Researcher: The target is a NifB/NifX family molybdenum-iron cluster-binding protein from Sulfuricurvum sp., and the binder is a 115-residue nanobody.

Target sequence: MIIAMPIRTSSLDAALAPLFGNAKFFAFATDATQIDVIKMEQLGGRDVARTLIANNVDVLITSHLGLNPFALLKSYGIKVYFAGEERLTISDALKLFYANELAEVTSDNFDSLLGEHDHHGETHGHSHSHGHTCCTQHSHA

Starting nanobody: QLQLVESGGGLVQAGGSMRLSCAASRNVAGISMGWHRQAPGKQRELVAKIFRSLTSYADSVKGRFTISRDNTKNTVYLQMNSLKVEDTAVYYCAARDAFTITEYWGQGTQVTVSS

The two are predicted to dock like this:
Amino acid sequence: MIIAMPIRTSSLDAALAPLFGNAKFFAFATDATQIDVIKMEQLGGRDVARTLIANNVDVLITSHLGLNPFALLKSYGIKVYFAGEERLTISDALKLFYANELAEVTSDNFDSLLGEHDHHGETHGHSHSHGHTCCTQHSHA
Amino acid sequence: QLQLVESGGGLVQAGGSMRLSCAASRNVAGISMGWHRQAPGKQRELVAKIFRSLTSYADSVKGRFTISRDNTKNTVYLQMNSLKVEDTAVYYCAARDAFTITEYWGQGTQVTVSS
């Protein structure tokens, strides 16, 4: 199993980067003791996703991922796990992954885990995907 | 655009060892490569893969098989030790192009393990 993580610096204990396509460095790991750090020669969500696919990556751990790169990675069987919003190091992320404490990103939960702030505007208007079953509330008895 | 040629297969007794080679037609230093196998009546399965210094193995071969590469010769190896009859299969070398995501396959080499 090869696990990829976007990272902020070239250190083996680097923190995960906040962005996927603009991360200058990636960590690749087979387990918690075997980690390789690579400077990315091509940036952009699509090109980075293609690099992971070509390198036979099995898992991506990330805090950010666009919908198009996600669809591309999923079509090649790469599983995506959400790193959360807190700052994690490579070792923190691997520990949580192997403890099964990271959520897998699926088509169903993509927006809730990785959706951007301005995506569909604010849900406070409650006009889009009302989380309290807005359609049944329209018929509230 | 990328050609892969396997060699080193043949007949071997159970408990024996064999080394497969996969020669690439061009530089593959930055390319992930792997070995797959297909036993009679079975689906093709990944055996081992290598990306830079990172290697990954199927559970059925861990501790017995080792993938390695020599970038100066554009060659990937599969060292197979403690061979079992269940390892009998056609072994294929594979590579994947980063930009086109095209998979390249060799023609395969037969490995037959006799008891």

Where does the nanobody sit?

Modeller: Every structure and binding effect here is predicted, and none is measured. The site spans target strands carrying Ile2, Phe28, Thr30 and Gln34 to Ile38, helical residues including Arg50, Ile53, Ala54, Asn55 and Tyr76, and the loop residues Met1, Asn56 and Asp58. Numbering runs sequentially along each chain, with no antibody scheme.

Researcher: The first round is S32N in CDR1, where the binder's serine packs against and hydrogen-bonds to target Asn55 and Asn56. Is predicted binding stronger or weaker?

Modeller: Weaker. The variant has no reliable pose, so its contacts are unknown. Asparagine may be unable to reproduce the bonds of the small hydroxyl.

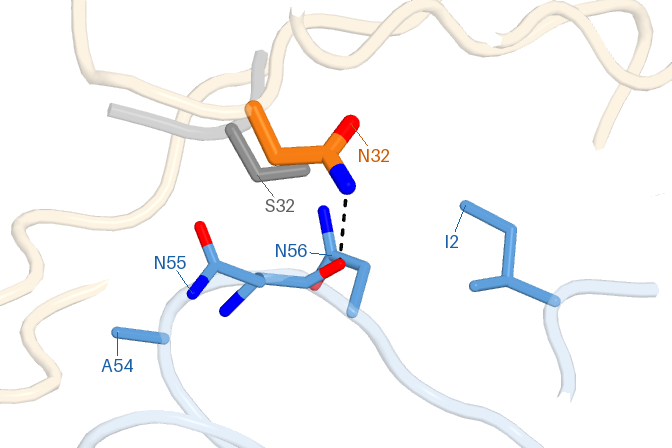
S32N is shown with target Ile2, Ala54, Asn55 and Asn56, the old side chain in gray, the new one in orange and target residues in blue. In every panel, a dashed line is a polar contact in that particular model; some don't hold up in repeat predictions, and the text doesn't count them.

Researcher: In CDR2, Phe51 rests against target Phe28, Ile38 and Asn55. Does F51S sacrifice binding strength?

Modeller: Yes, predicted strength falls, and the nanobody cannot be placed with confidence. Serine probably leaves a largely nonpolar patch uncovered.

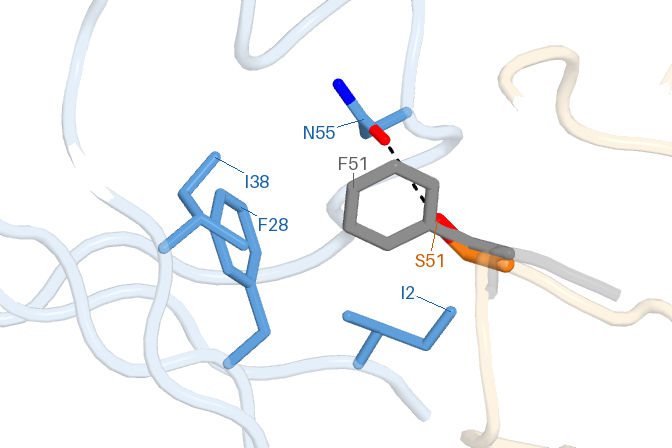
F51S is shown with target Ile2, Phe28, Ile38 and Asn55.

Researcher: Leu54, also in CDR2, lies across target Phe28, Thr30, Gln34 and Asp36. How is binding affected by L54I?

Modeller: Negatively, in the prediction, with no dependable pose. Isoleucine branches closer to the backbone than leucine, which may spoil the fit against these strands.

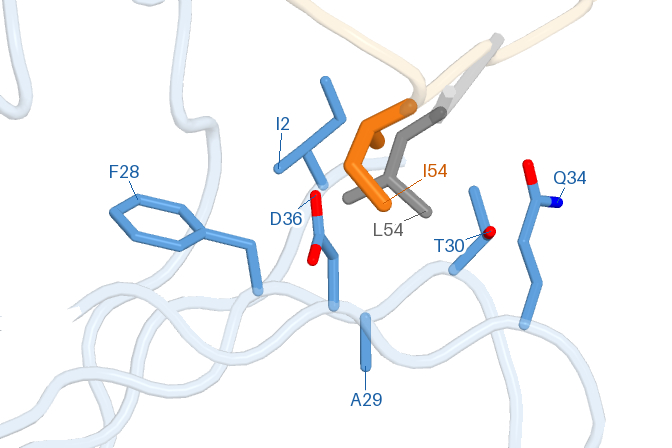
L54I is shown with target Ile2, Phe28, Ala29, Thr30, Gln34 and Asp36.

Researcher: Its neighbour Thr55 only grazes target Thr30. Relative to the working design, is T55I a tighter or a looser binder?

Modeller: Looser, as modelled. Its placement is uncertain, and so marginal a contact does not explain the loss.

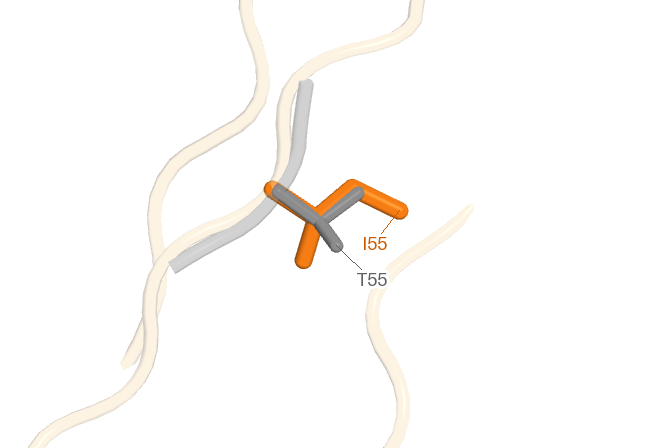
T55I is shown with no target residue close enough to be drawn.

Researcher: L54F puts a ring where the binder's leucine meets target Phe28, Thr30, Gln34 and Asp36. Stronger or weaker?

Modeller: Weaker by prediction, and no convincing pose emerges. Phenylalanine is hydrophobic too, so its bulk or flat shape is the likelier problem.

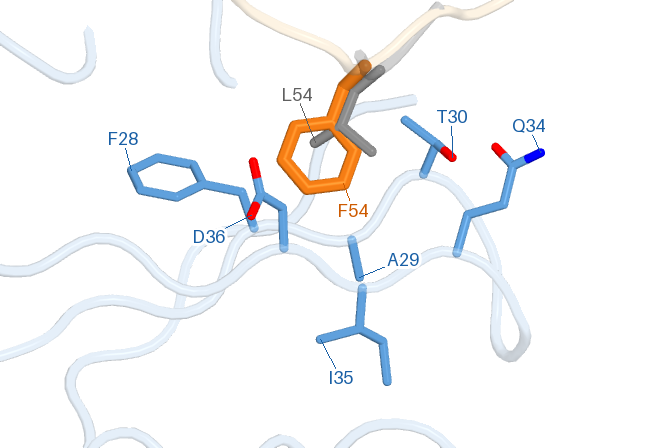
L54F is shown with target Phe28, Ala29, Thr30, Gln34, Ile35 and Asp36.

Researcher: L54G removes that same side chain from the target's strands. Does it cost binding strength?

Modeller: Yes, computed strength drops, and the docking is unresolved. Glycine offers no side chain for packing and may also make the loop more flexible.

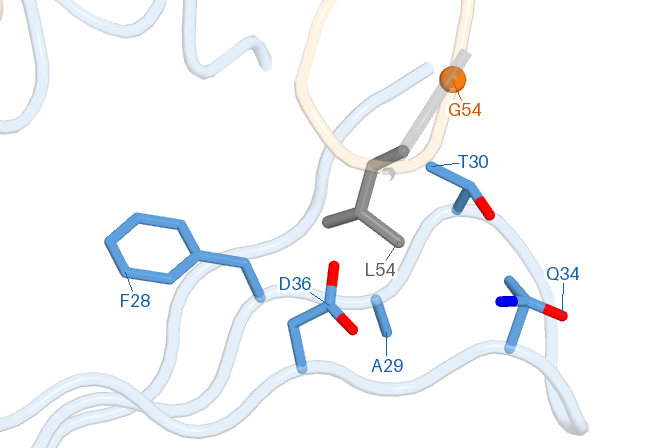
L54G is shown with target Phe28, Ala29, Thr30, Gln34 and Asp36.

Researcher: F51Y adds a hydroxyl to the binder ring that touches target Phe28, Ile38 and Asn55. How does binding respond?

Modeller: It is predicted to suffer. There is no trustworthy pose to inspect, but the hydroxyl may crowd the patch or be buried without a partner.

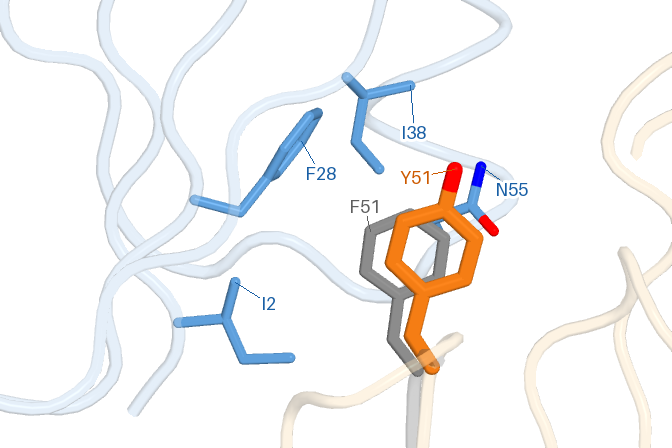
F51Y is shown with target Ile2, Phe28, Ile38 and Asn55.

Researcher: Ser56 in CDR2 hydrogen-bonds to the backbone of target Met1. Is S56R tighter or looser than the working design?

Modeller: It is expected to be looser, and its position on the target is unclear. Arginine is probably too long to replace that close-range bond.

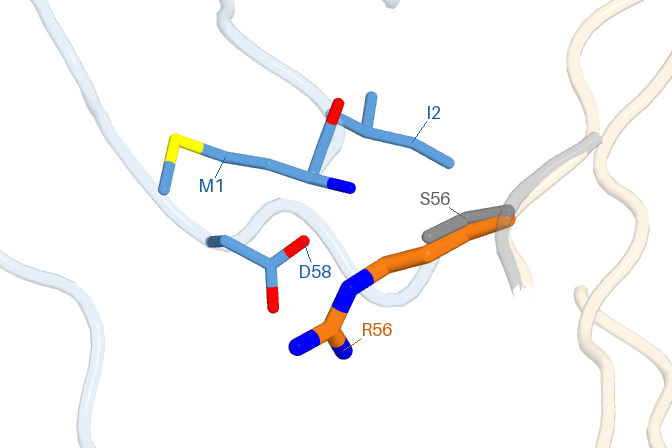
S56R, laid onto the earlier design's pose, is shown with target Met1, Ile2 and Asp58.

Researcher: Lys49 in CDR2 touches target Ile2 and Asn56, hydrogen-bonds to the Asn56 backbone and forms a salt bridge with Asp58. Is binding stronger or weaker with K49P?

Modeller: Weaker, as computed, with no settled pose. Proline lacks the charged amine those polar contacts need, and it may distort the backbone as well.

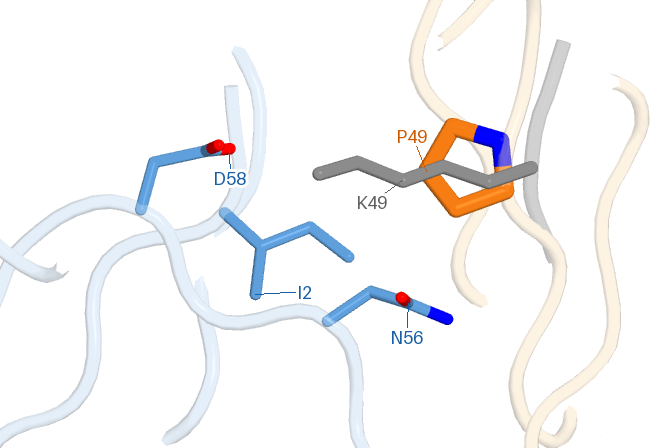
K49P is shown with target Ile2, Asn56 and Asp58.

Researcher: S56Q swaps the serine bonded to target Met1 for a neutral amide. Does that give up strength?

Modeller: Yes, predicted binding weakens, and the pose is doubtful. Since arginine also loses here, length seems a likelier cause than charge. The working design is still the starting sequence.

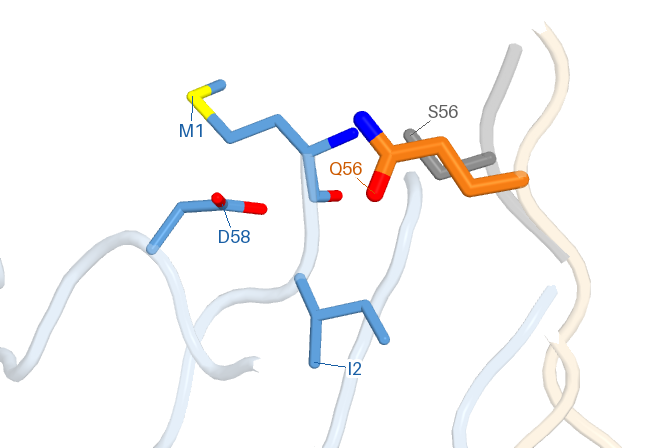
S56Q is shown with target Met1, Ile2 and Asp58.

Researcher: In CDR3, Ile101 sits against target Arg50, Ile53 and Tyr76. How is binding affected by I101L?

Modeller: Positively, and the predicted gain is large. Leucine keeps those contacts and also reaches target Ala54. Moving the branch outward probably suits this helical surface better. I101L joins the working design.

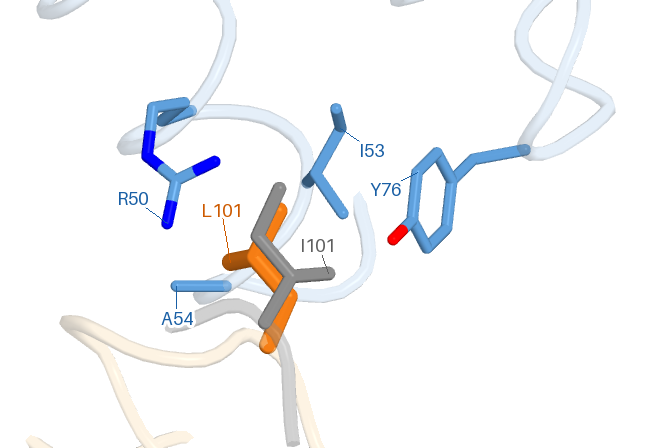
I101L is shown with target Arg50, Ile53, Ala54 and Tyr76.

Researcher: In that design, Arg52 of CDR2 leans on target Asp36 and Ile38. Is R52N tighter or looser?

Modeller: Neither; predicted affinity is about the same. Asparagine only brushes those residues, which suggests that arginine's packing contributes little. The working design keeps Arg52.

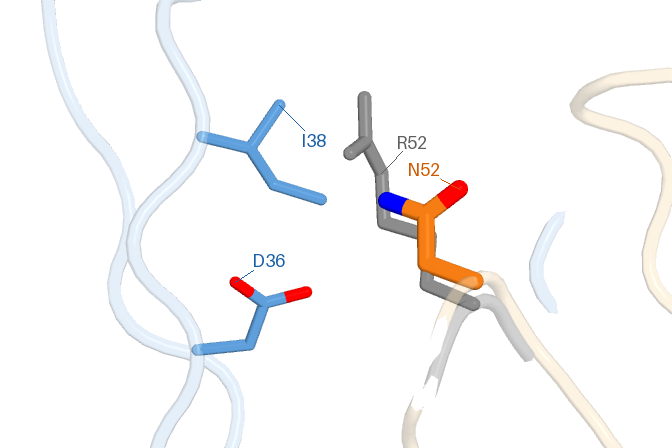
R52N is shown with target Asp36 and Ile38.

Researcher: This round repeats S32N with Leu101 in place, the serine still bonding to target Asn55 and Asn56. Stronger or weaker?

Modeller: Far weaker than the working design, by prediction, and again without a credible pose. The improved CDR3 apparently cannot make up for disturbing this spot.

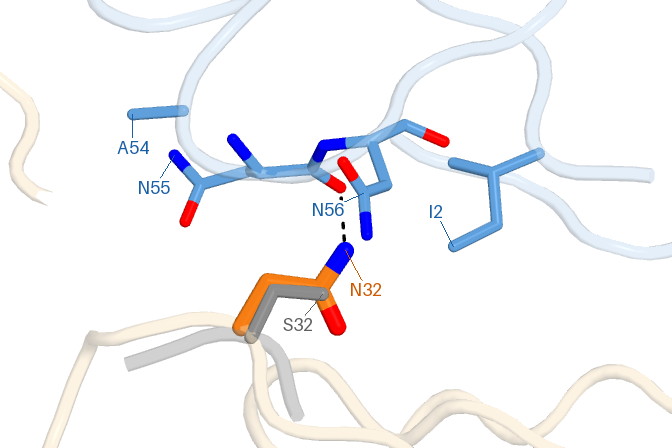
S32N is shown with target Ile2, Ala54, Asn55 and Asn56.

Researcher: S32Y replaces the same serine, which hydrogen-bonds to the target's Asn55 backbone and to Asn56. Does it sacrifice strength?

Modeller: Yes, the modelled loss is large. Tyrosine touches both residues and bonds to Asn56, but the Asn55 backbone bond disappears. The binder's Arg96 also loses its packing against target Ile53 and its bond to Asn56, so the ring may be displacing nearby contacts.

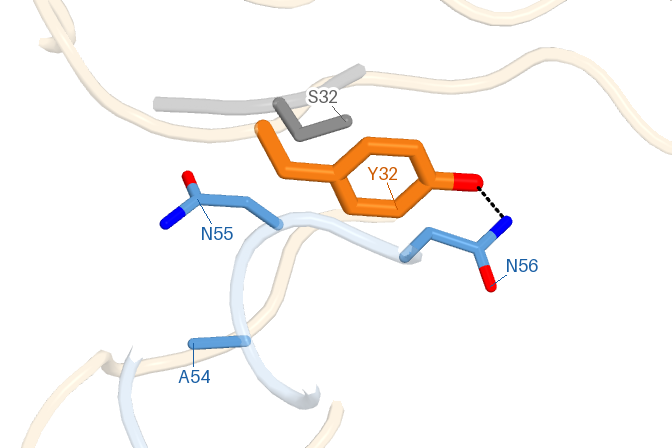
S32Y is shown with target Ala54, Asn55 and Asn56.

Researcher: F51H changes the binder ring lying against target Phe28, Ile38 and Asn55. What happens to binding?

Modeller: It is predicted to fall sharply, leaving no well-defined pose. Histidine is aromatic but probably too polar for this patch, in line with serine and tyrosine.

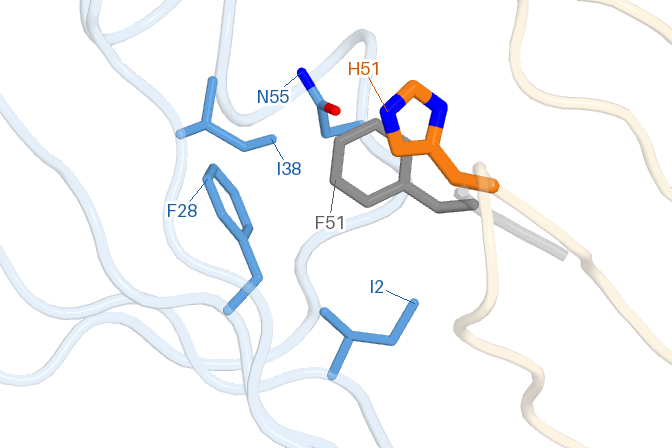
F51H is shown with target Ile2, Phe28, Ile38 and Asn55.

Researcher: Phe99 in CDR3 hydrogen-bonds through its backbone to target Arg50. Is F99E tighter or looser than the working design?

Modeller: Tighter, as predicted. The same backbone bond remains, so the contacts do not explain the gain. Glutamate might benefit from the positive charge of Arg50, though no salt bridge appears. F99E is carried forward.

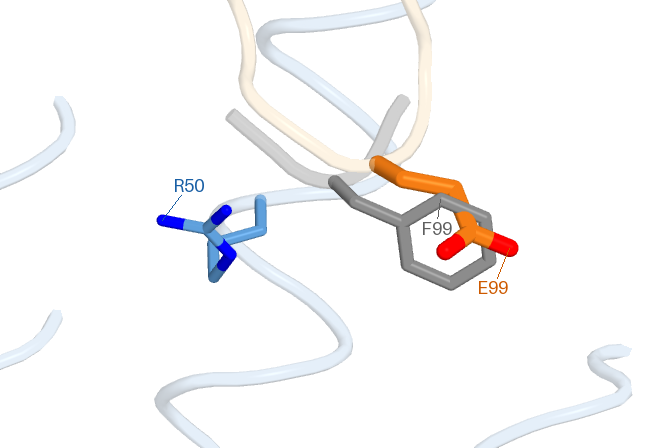
F99E is shown with target Arg50.

Researcher: F51L puts a branched aliphatic side chain where the binder's ring meets target Phe28, Ile38 and Asn55. Stronger or weaker?

Modeller: Stronger in the prediction, and the substitution is kept. Leucine retains target Phe28 and Asn55 and trades Ile38 for Ile2. Elsewhere, the binder's Lys49 gains packing against target Asn56 while Ser32 loses it, and Arg96 loses its hydrogen bonds to the target's Ile53 backbone and Asn56. A compact, fully nonpolar side chain may fit best here, though with these shifts the cause is uncertain.

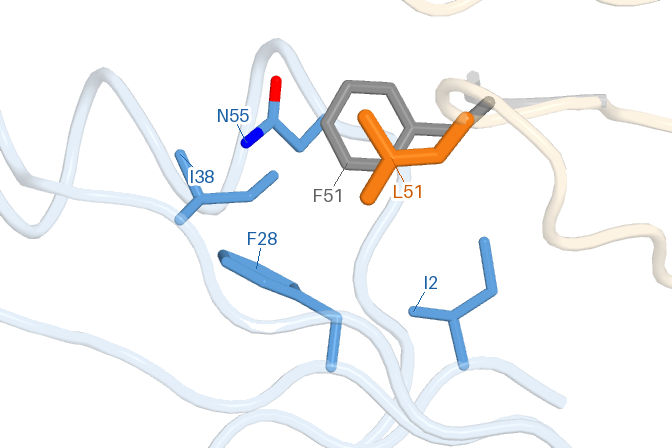
F51L is shown with target Ile2, Phe28, Ile38 and Asn55.

Researcher: Which variant ranks highest overall?

Modeller: F51L+F99E+I101L, which is predicted to bind far better than the start and has a confidently modelled interface.

Final sequence: QLQLVESGGGLVQAGGSMRLSCAASRNVAGISMGWHRQAPGKQRELVAKILRSLTSYADSVKGRFTISRDNTKNTVYLQMNSLKVEDTAVYYCAARDAETLTEYWGQGTQVTVSS

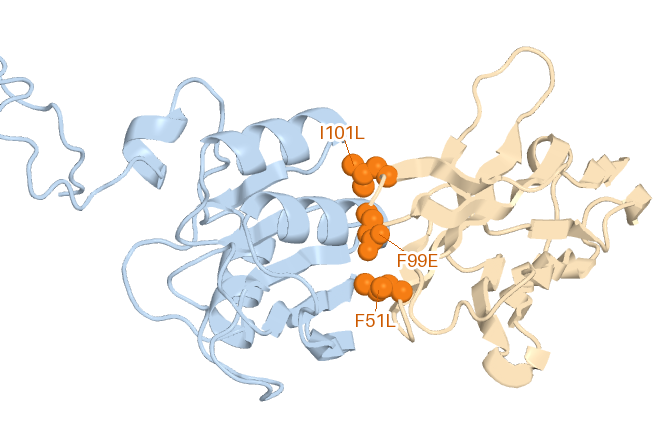
The whole final complex is shown with the target in pale blue, the binder in pale orange and the side chains that differ from the start as orange spheres.

Researcher: What does this target want from a binder?

Modeller: The predictions favor leucine at three binder positions: 51 against target Ile2, Phe28 and Asn55; 54 across the strands at Phe28, Thr30, Gln34 and Asp36; and 101 against Arg50, Ile53 and Tyr76. Shape seems to matter, since leucine outranks its isomer isoleucine at both 54 and 101.

Around that packing, they favor small hydrogen-bonding serines at binder positions 32 and 56, facing target Asn56 and the Met1 backbone, and Lys49 paired with target Asp58, although only proline is compared there. Glutamate is preferred to phenylalanine at 99, despite having no clear contact in the final complex. The binder's Arg52 ends up in a salt bridge with target Asp36, yet asparagine is tolerated in an earlier design. Its Arg96 lies against target Ile53, Ala54 and Tyr76, but no substitution tests it.

The predictions argue against larger side chains at binder positions 32 and 56, polar groups at 51, a ring or glycine at 54, isoleucine at 55 and proline at 49.